Biochemist: The target is a formylmethanofuran dehydrogenase subunit E domain-containing protein from Thermoplasmata: MLSEEEAKKFHGHLGPYLLLGYIAGKYAVDKLKPKNEFELKAMIKCPLKTPFSCAIDGLQCSSSCTFGKGNIKVEDGNDIEVEVGSGDKRIFFKVRKEVLKKLEELDMQEGIKWLRSLQVEEIYEIE

The starting binder is a nanobody, numbered sequentially rather than by an antibody scheme: EVKLVESGGGLVQPGGSLRLSCAASGSSLDVLFTGWYRQTPGKQRDLVADIAISGRLFYGDSVKGRFTISRDNTKNTVYLQMNSLKPEDTAVYYCYGLYKNRGAYWGQGTQVTVSS

Modelled complex:
């Protein structure tokens, strides 16, 4: 998995939506413990416009599920929802509604600091 | 450094009320968010209520209509009025604040128990 600094270099900047996607992918890798970069498959459903779509890049960086390998799918949606799986094992993430609304109240750096102050389960409903 | 001190927790019967207070100590606090999360044993912390710098109020779905958050900026204190309490509200309630250029701070928690 890429570090947050490497994800920042890939994407061009580190914003809270990049970090949201990164957090979900990192959590999934830590739980599923894939043996290589081909084992996982990911799906992300989000608004297909910035800043929300930046979560796609974050997810790719942490999960190693990438468009080029064909192991990530992107769908248009109103929230941010992520699924990461290996065979029959799957983890579903749905961003908590208050998280998205609170990010609207914060600038980029404050949003990053805030997200880093939370546990993953306080950011996402996880199944 | 910022210190958060909670008070007002305790034991109450179903249908009862409690008022939580959280005083923040520190110089020149620019509050971005302040409010409460709660945690039951074996579960993650969930948002109860908070107030943004804009004055926008946020409530968890399970407490909306029963709990009211307010603040006194002159005392750096945030209040949670909890009405129509249910056994499901039993938890440790943690005060928190997010402060510009300082980050996030959490209180030690206060126990609220709703039991018949």
């Amino acid at each position: 998995m890429l570090s947050e600094e490497e994800a920042k270099k890939f994407h061009g900047h580190l914003g809270p939506y990049l970090l949201l996607g990164y957090i979900a992918g990192k959590y999934a890798v830590d739980k599923l413990k894939p043996k290589n970069e081909f084992e996982l498959k990911a799906m992300i459903k989000c608004p297909l416009k910035t800043p929300f779509s930046c979560a796609i890049d974050g997810l790719q960086c942490s999960s190693s599920c990438t468009f080029g390998k064909g192991n990530i799918k992107v769908e248009d949606g109103n929230d941010i929802e992520v699924e990461v799986g290996s065979g029959d094992k799957r983890i579903f993430f749905k961003v908590r509604k208050e998280v998205l609304k609170k990010l609207e109240e914060l600038d980029m750096q404050e949003g990053i600091k805030w997200l880093r102050s939370l546990q993953v389960e306080e950011i996402y409903e996880i199944e | 450094e910022v210190k958060l001190v909670e008070s007002g927790g305790g034991l109450v019967q179903p249908g009862g009320s409690l008022r939580l207070s959280c005083a923040a100590s520190g110089s020149s606090l620019d509050v971005l968010f302040t409010g409460w999360y709660r945690q039951t044993p074996g579960k993650q912390r969930d948002l109860v209520a908070d107030i943004a710098i804009s004055g926008r109020l946020f409530y968890g779905d399970s407490v909306k209509g029963r709990f009211t958050i307010s603040r006194d900026n002159t005392k750096n204190t945030v209040y949670l009025q909890m009405n129509s309490l249910k056994p499901e509200d039993t938890a440790v309630y943690y005060c928190y604040g997010l402060y510009k250029n300082r980050g996030a701070y959490w209180g030690q928690g206060t126990q609220v128990t709703v039991s018949s």

Where do they meet?

Structural biologist: All structures and binding effects here are computed, not measured. The site is mostly helical and highly charged, with a hydrophobic patch at the target's Leu106 and Trp114. The nanobody meets it with all three CDR loops and part of its framework.

Biochemist: Does changing the binder's Asp50 to Glu and Arg56 to Tyr make the predicted association less stable?

Structural biologist: Yes, it is predicted to be much less stable. In CDR2, Asp50 forms a salt bridge with the target's Lys102, and Arg56 with its Glu104 and Glu105, though close to the like-charged Lys101. Tyrosine cannot replace those bridges, but the mutant has no reliable pose, and either change could be responsible.

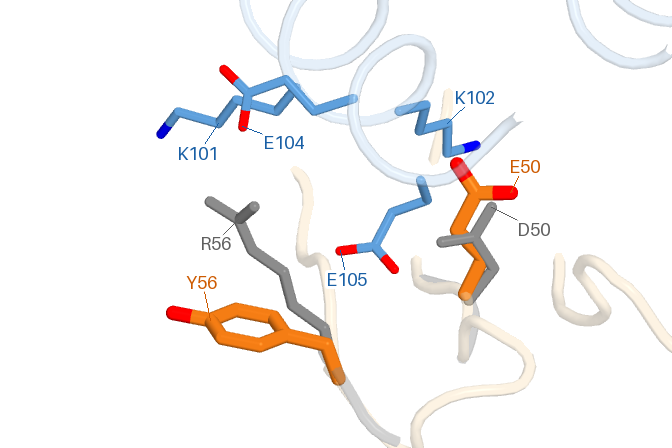
Arg56 to Tyr and Asp50 to Glu near target Lys101, Lys102, Glu104 and Glu105, with old side chains gray, new ones orange and target residues blue. Throughout, dashed lines are the polar contacts of just the one model drawn; some don't hold up in repeat predictions, and the text doesn't count them.

Biochemist: Where does Asp50 to Glu alone stand relative to the running best?

Structural biologist: Behind it in predicted binding. Glutamate keeps the charge but adds a methylene, so I infer that the bridge to the target's Lys102 depends on reach as well as charge. The new geometry is uncertain.

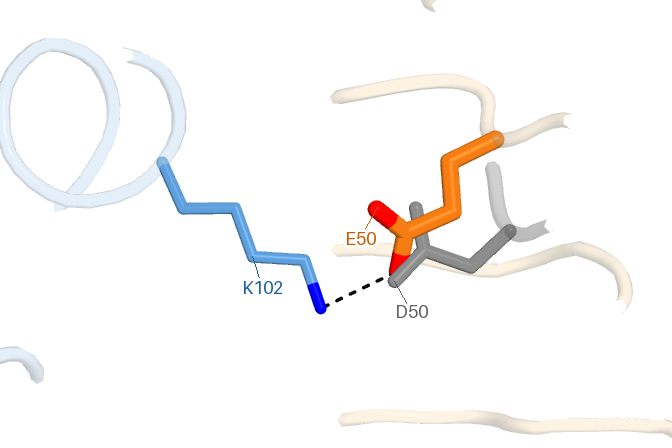
Asp50 to Glu beside target Lys102.

Biochemist: Is a mutant with Phe33 to Tyr, Arg56 to His and Asn101 to Val worth synthesizing, judging by its predicted binding?

Structural biologist: No, it is predicted to bind far worse. Phe33 in CDR1 rests against the target's Lys102, Glu105 and Leu106, where an added hydroxyl may fit poorly. Histidine is shorter than Arg56 and mostly neutral, while Asn101 in CDR3 only grazes the target's Lys113. With no dependable pose, I cannot apportion the loss.

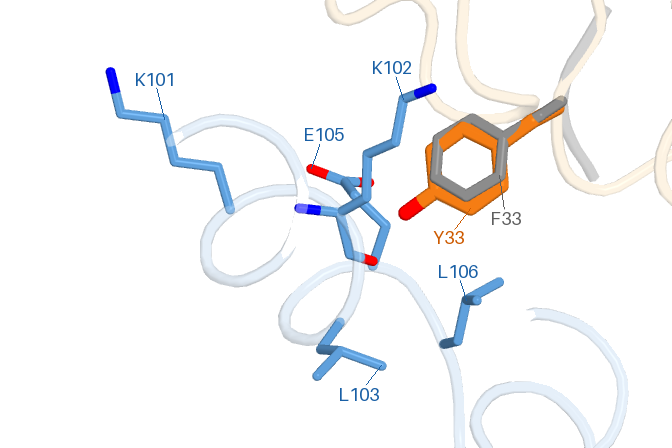
Phe33 to Tyr amid target Lys101, Lys102, Leu103, Glu105 and Leu106.

Biochemist: Do Leu32 to Asn, Asp50 to Asn and Phe58 to Gln together destabilize the modelled complex?

Structural biologist: Yes, severely, by prediction. Leu32 in CDR1 lies against the target's Leu106 and Glu110, and Phe58 in CDR2 against its Lys101 and Lys102. The amides sacrifice two hydrophobic side chains and the charge at position 50. Any could matter, as the mutant cannot be placed with confidence.

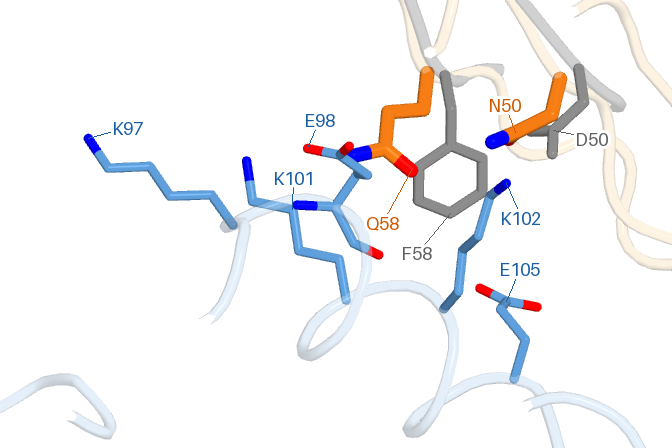
Phe58 to Gln and Asp50 to Asn near target Lys97, Glu98, Lys101, Lys102 and Glu105.

Biochemist: How does Leu32 to Met with Phe33 to Gln and Lys100 to Val compare with the running best?

Structural biologist: Its modelled binding is far behind, and its pose is unresolved. Methionine stays hydrophobic, and Lys100 in CDR3 only brushes the target's Glu110. I suspect the loss of the Phe33 ring from the target's Leu106, but that change isn't isolated.

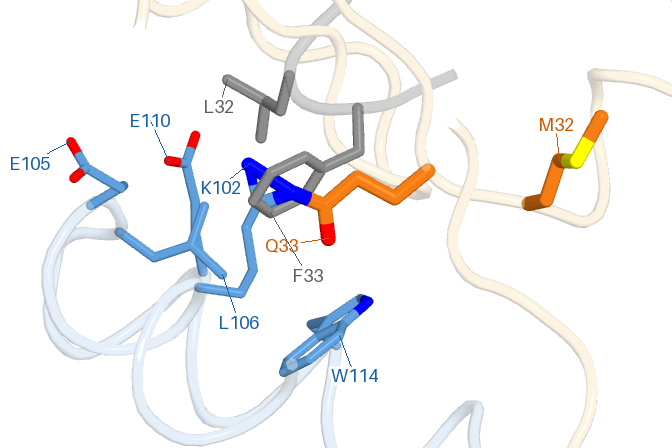
Phe33 to Gln and Leu32 to Met near target Lys102, Glu105, Leu106, Glu110 and Trp114.

Biochemist: Would Gly103 to Ile be worth making?

Structural biologist: No, it is expected to bind worse. Gly103 in CDR3 has no lasting target contact and the mutant has no clear pose, so contacts don't explain this. The loop may need a backbone shape that a branched residue resists.

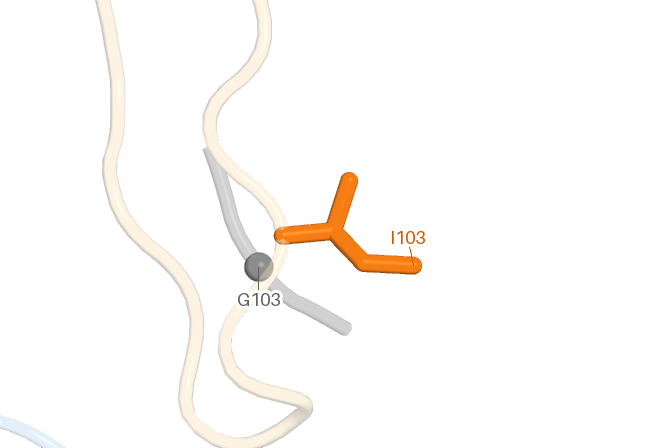
Gly103 to Ile, with no target residue close enough to draw.

Biochemist: Do Ala52 to Ser, Arg56 to Lys and Lys100 to Asp make the computed association less stable?

Structural biologist: No, it is predicted to become more stable, and this mutant becomes the running best. Asp100 forms a salt bridge with the target's Lys113, which a lysine would repel. Lys56 gives up arginine's bridges and its closeness to the target's Lys101, but still lies against Glu105 and hydrogen-bonds to its backbone. Ser52 loses alanine's contact with that glutamate.

The pose also shifts. Leu32 moves from the target's Leu106 and Glu110 to Lys113, Phe33 trades Glu105 for Glu110, and framework Tyr37 gains a hydrogen bond to the target's Trp114. The credit belongs to the set.

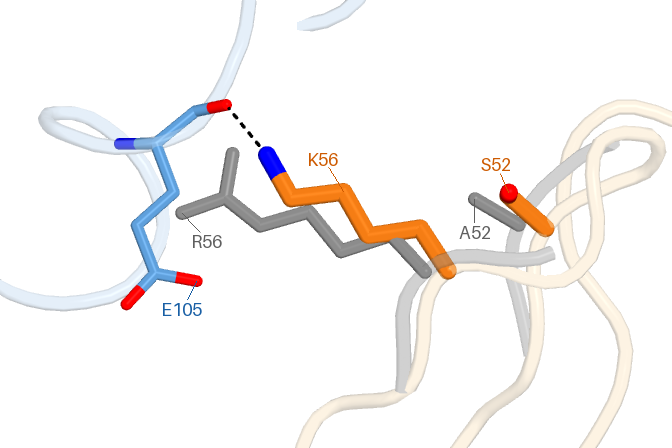
Arg56 to Lys and Ala52 to Ser beside target Glu105, with the old binder laid onto the new pose.

Biochemist: On that background, where does Gly103 to Ile stand?

Structural biologist: Far behind the running best in predicted binding, with no trustworthy pose. The glycine still has no steady target contact, so a second loss supports a role in the loop's shape.

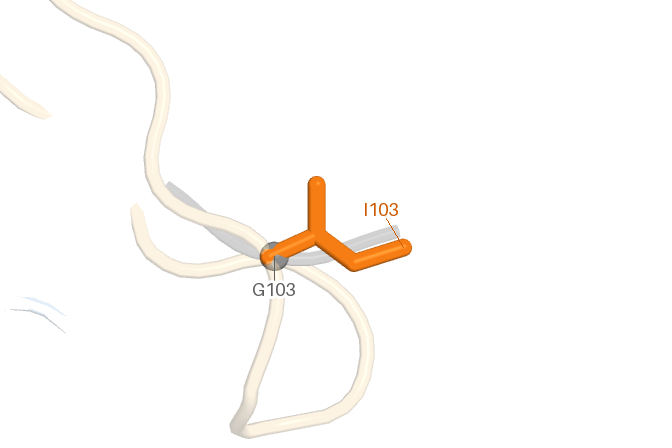
Gly103 to Ile, with no target residue within drawing distance.

Biochemist: Is Asp30 to Ser worth synthesizing?

Structural biologist: No, it is expected to bind much worse. Asp30 in CDR1 has no stable hold on the target, and the mutant's placement is uncertain. Its charge might support the loop or attract the target's lysines from a distance, but the contacts offer no explanation.

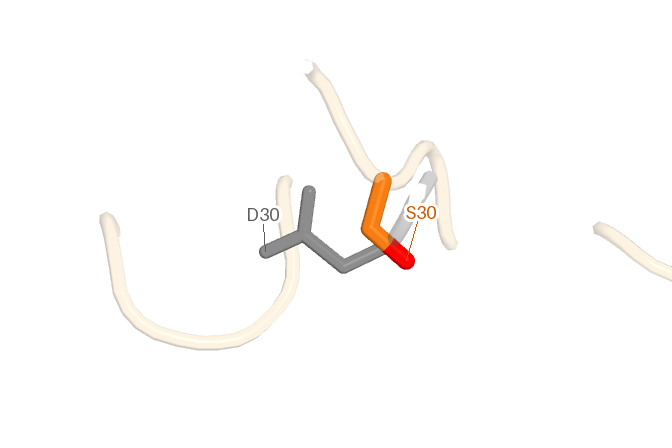
Asp30 to Ser, with no target residue near enough to show.

Biochemist: Is Phe58 to Trp predicted to weaken the association?

Structural biologist: Yes, the computed association is less stable. Phe58 lies along the target's Lys101 and Lys102, whose long aliphatic stems suit a flat ring. Tryptophan may be too bulky there, although no convincing pose shows a clash.

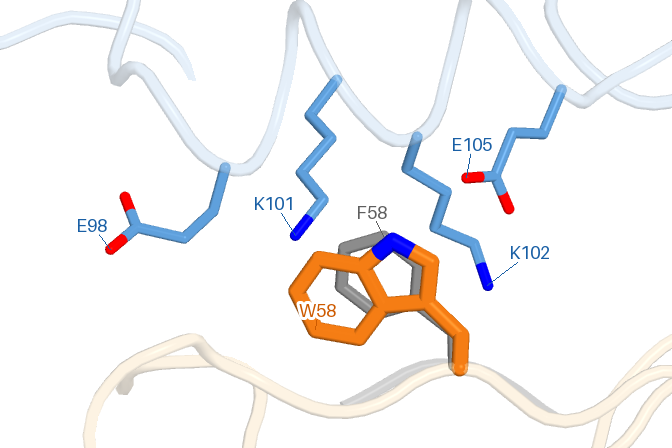
Phe58 to Trp near target Glu98, Lys101, Lys102 and Glu105.

Biochemist: Where does Ile53 to Ser with Asn101 to Asp stand?

Structural biologist: About level in predicted binding, so the running best stays. Neither position 53 in CDR2 nor 101 in CDR3 holds a steady target contact before or after, which fits the lack of effect.

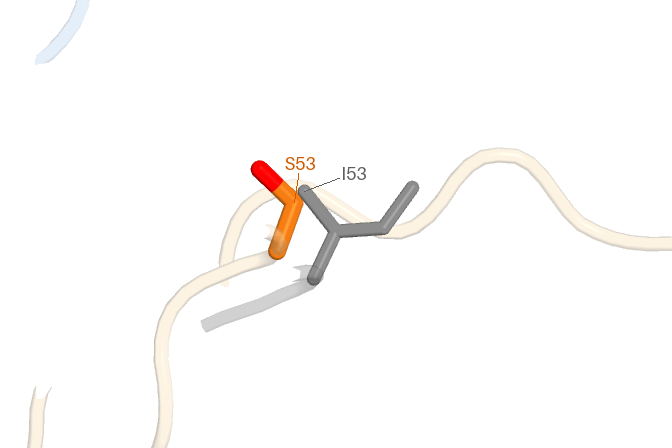
Ile53 to Ser, with no target residue in range.

Biochemist: Is Thr34 to Ile with Ile53 to Ser worth making?

Structural biologist: Likely yes: it is expected to bind more tightly and becomes the running best. Position 34 in CDR1 stays out of steady contact, and Ser53 just skims the target's Glu110. Phe33 loses its packing against that glutamate, as do the binder's Tyr96 and Ala104 against the target's Ser117, so contacts don't account for the gain. Ile34 may steady the loop, but neither change appears alone.

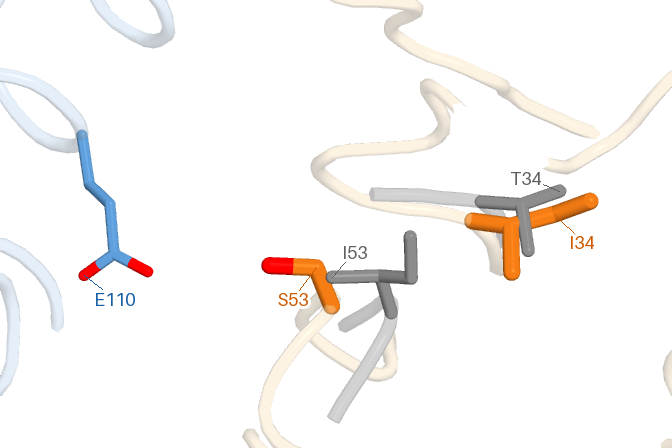
Ile53 to Ser and Thr34 to Ile, shown with target Glu110.

Biochemist: Do Val31 to Phe and Gly103 to Ile destabilize the modelled complex?

Structural biologist: Yes, greatly, in the prediction, and no firm pose emerges. Neither Val31 in CDR1 nor Gly103 makes regular target contact. Ile103 has already lost twice by itself, so this says little about Phe31.

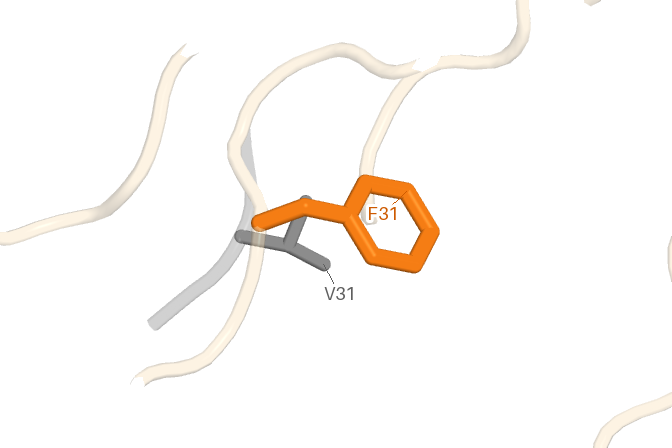
Val31 to Phe, with no target residue close enough to appear.

Biochemist: Where does Ser52 to Ala with Asp100 to Lys stand?

Structural biologist: Far behind in modelled binding. Ser52 has no persistent target contact, whereas Asp100 pairs with the target's Lys113. Restoring lysine removes that bridge and could bring like charges together. That is the likelier cause, but the changes come as a pair and the pose is doubtful.

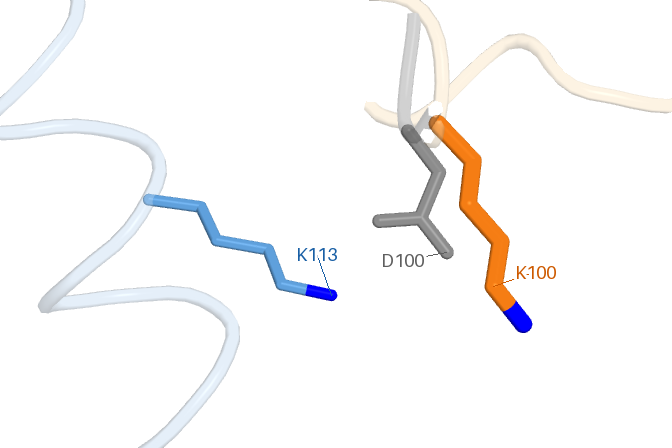
Asp100 to Lys beside target Lys113.

Biochemist: Is Leu29 to Ser worth synthesizing?

Structural biologist: Likely yes, since it is predicted to bind better, and it becomes the running best. Neither side chain at this CDR1 position steadily touches the target, but Ala104 in CDR3 regains its packing against the target's Ser117. The effect seems indirect, perhaps through how the loops settle.

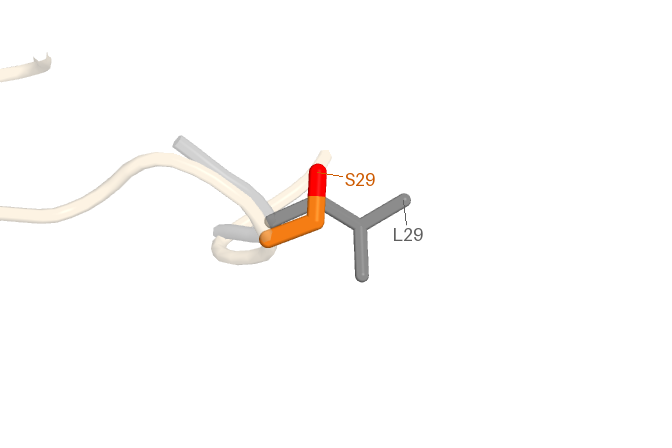
Leu29 to Ser, with no target residue near enough to draw.

Biochemist: Which design is best overall?

Structural biologist: The one carrying Leu29 to Ser, Thr34 to Ile, Ala52 to Ser, Ile53 to Ser, Arg56 to Lys and Lys100 to Asp: EVKLVESGGGLVQPGGSLRLSCAASGSSSDVLFIGWYRQTPGKQRDLVADISSSGKLFYGDSVKGRFTISRDNTKNTVYLQMNSLKPEDTAVYYCYGLYDNRGAYWGQGTQVTVSS

It is predicted to bind far better than the starting design, with moderate confidence in its interface.

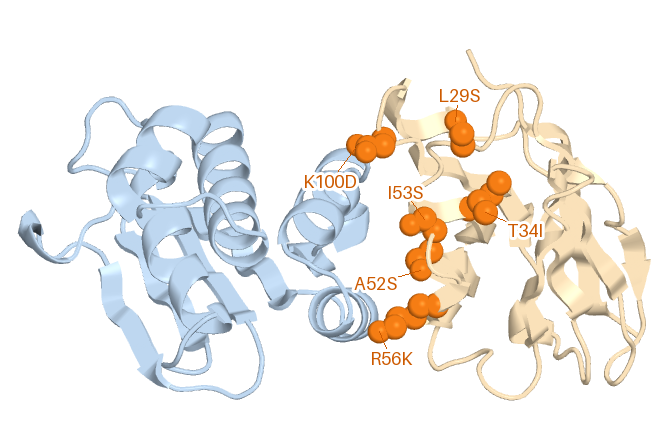
The whole final complex, with the target pale blue, the binder pale orange and side chains that differ from the start as orange spheres.

Biochemist: What does this target want from a binder?

Structural biologist: The predictions favor hydrophobic packing surrounded by matched charges. The binder's Phe33 and Leu98 cover the target's Leu106 and Trp114 between them, Phe58 lies against its Lys102, Glu105 and Leu106, and Leu32 against its Lys113. The binder's Tyr37 and Tyr96 hydrogen-bond to the target's Trp114 and Ser117, respectively.

For charge, they favor aspartates at binder positions 50 and 100, facing the target's Lys102 and Lys113. The framework's Asp46, Asp61 and Arg45 bridge to the target's Arg96, Lys101 and Glu122, respectively, though no mutant tests them.

The predictions argue against lengthening Asp50, enlarging Phe58 and, on evidence from combined changes only, making Leu32 or Phe33 more polar or returning lysine to position 100. Away from direct contact, they favor serine at 29 and keeping Asp30, and they disfavor isoleucine in place of Gly103.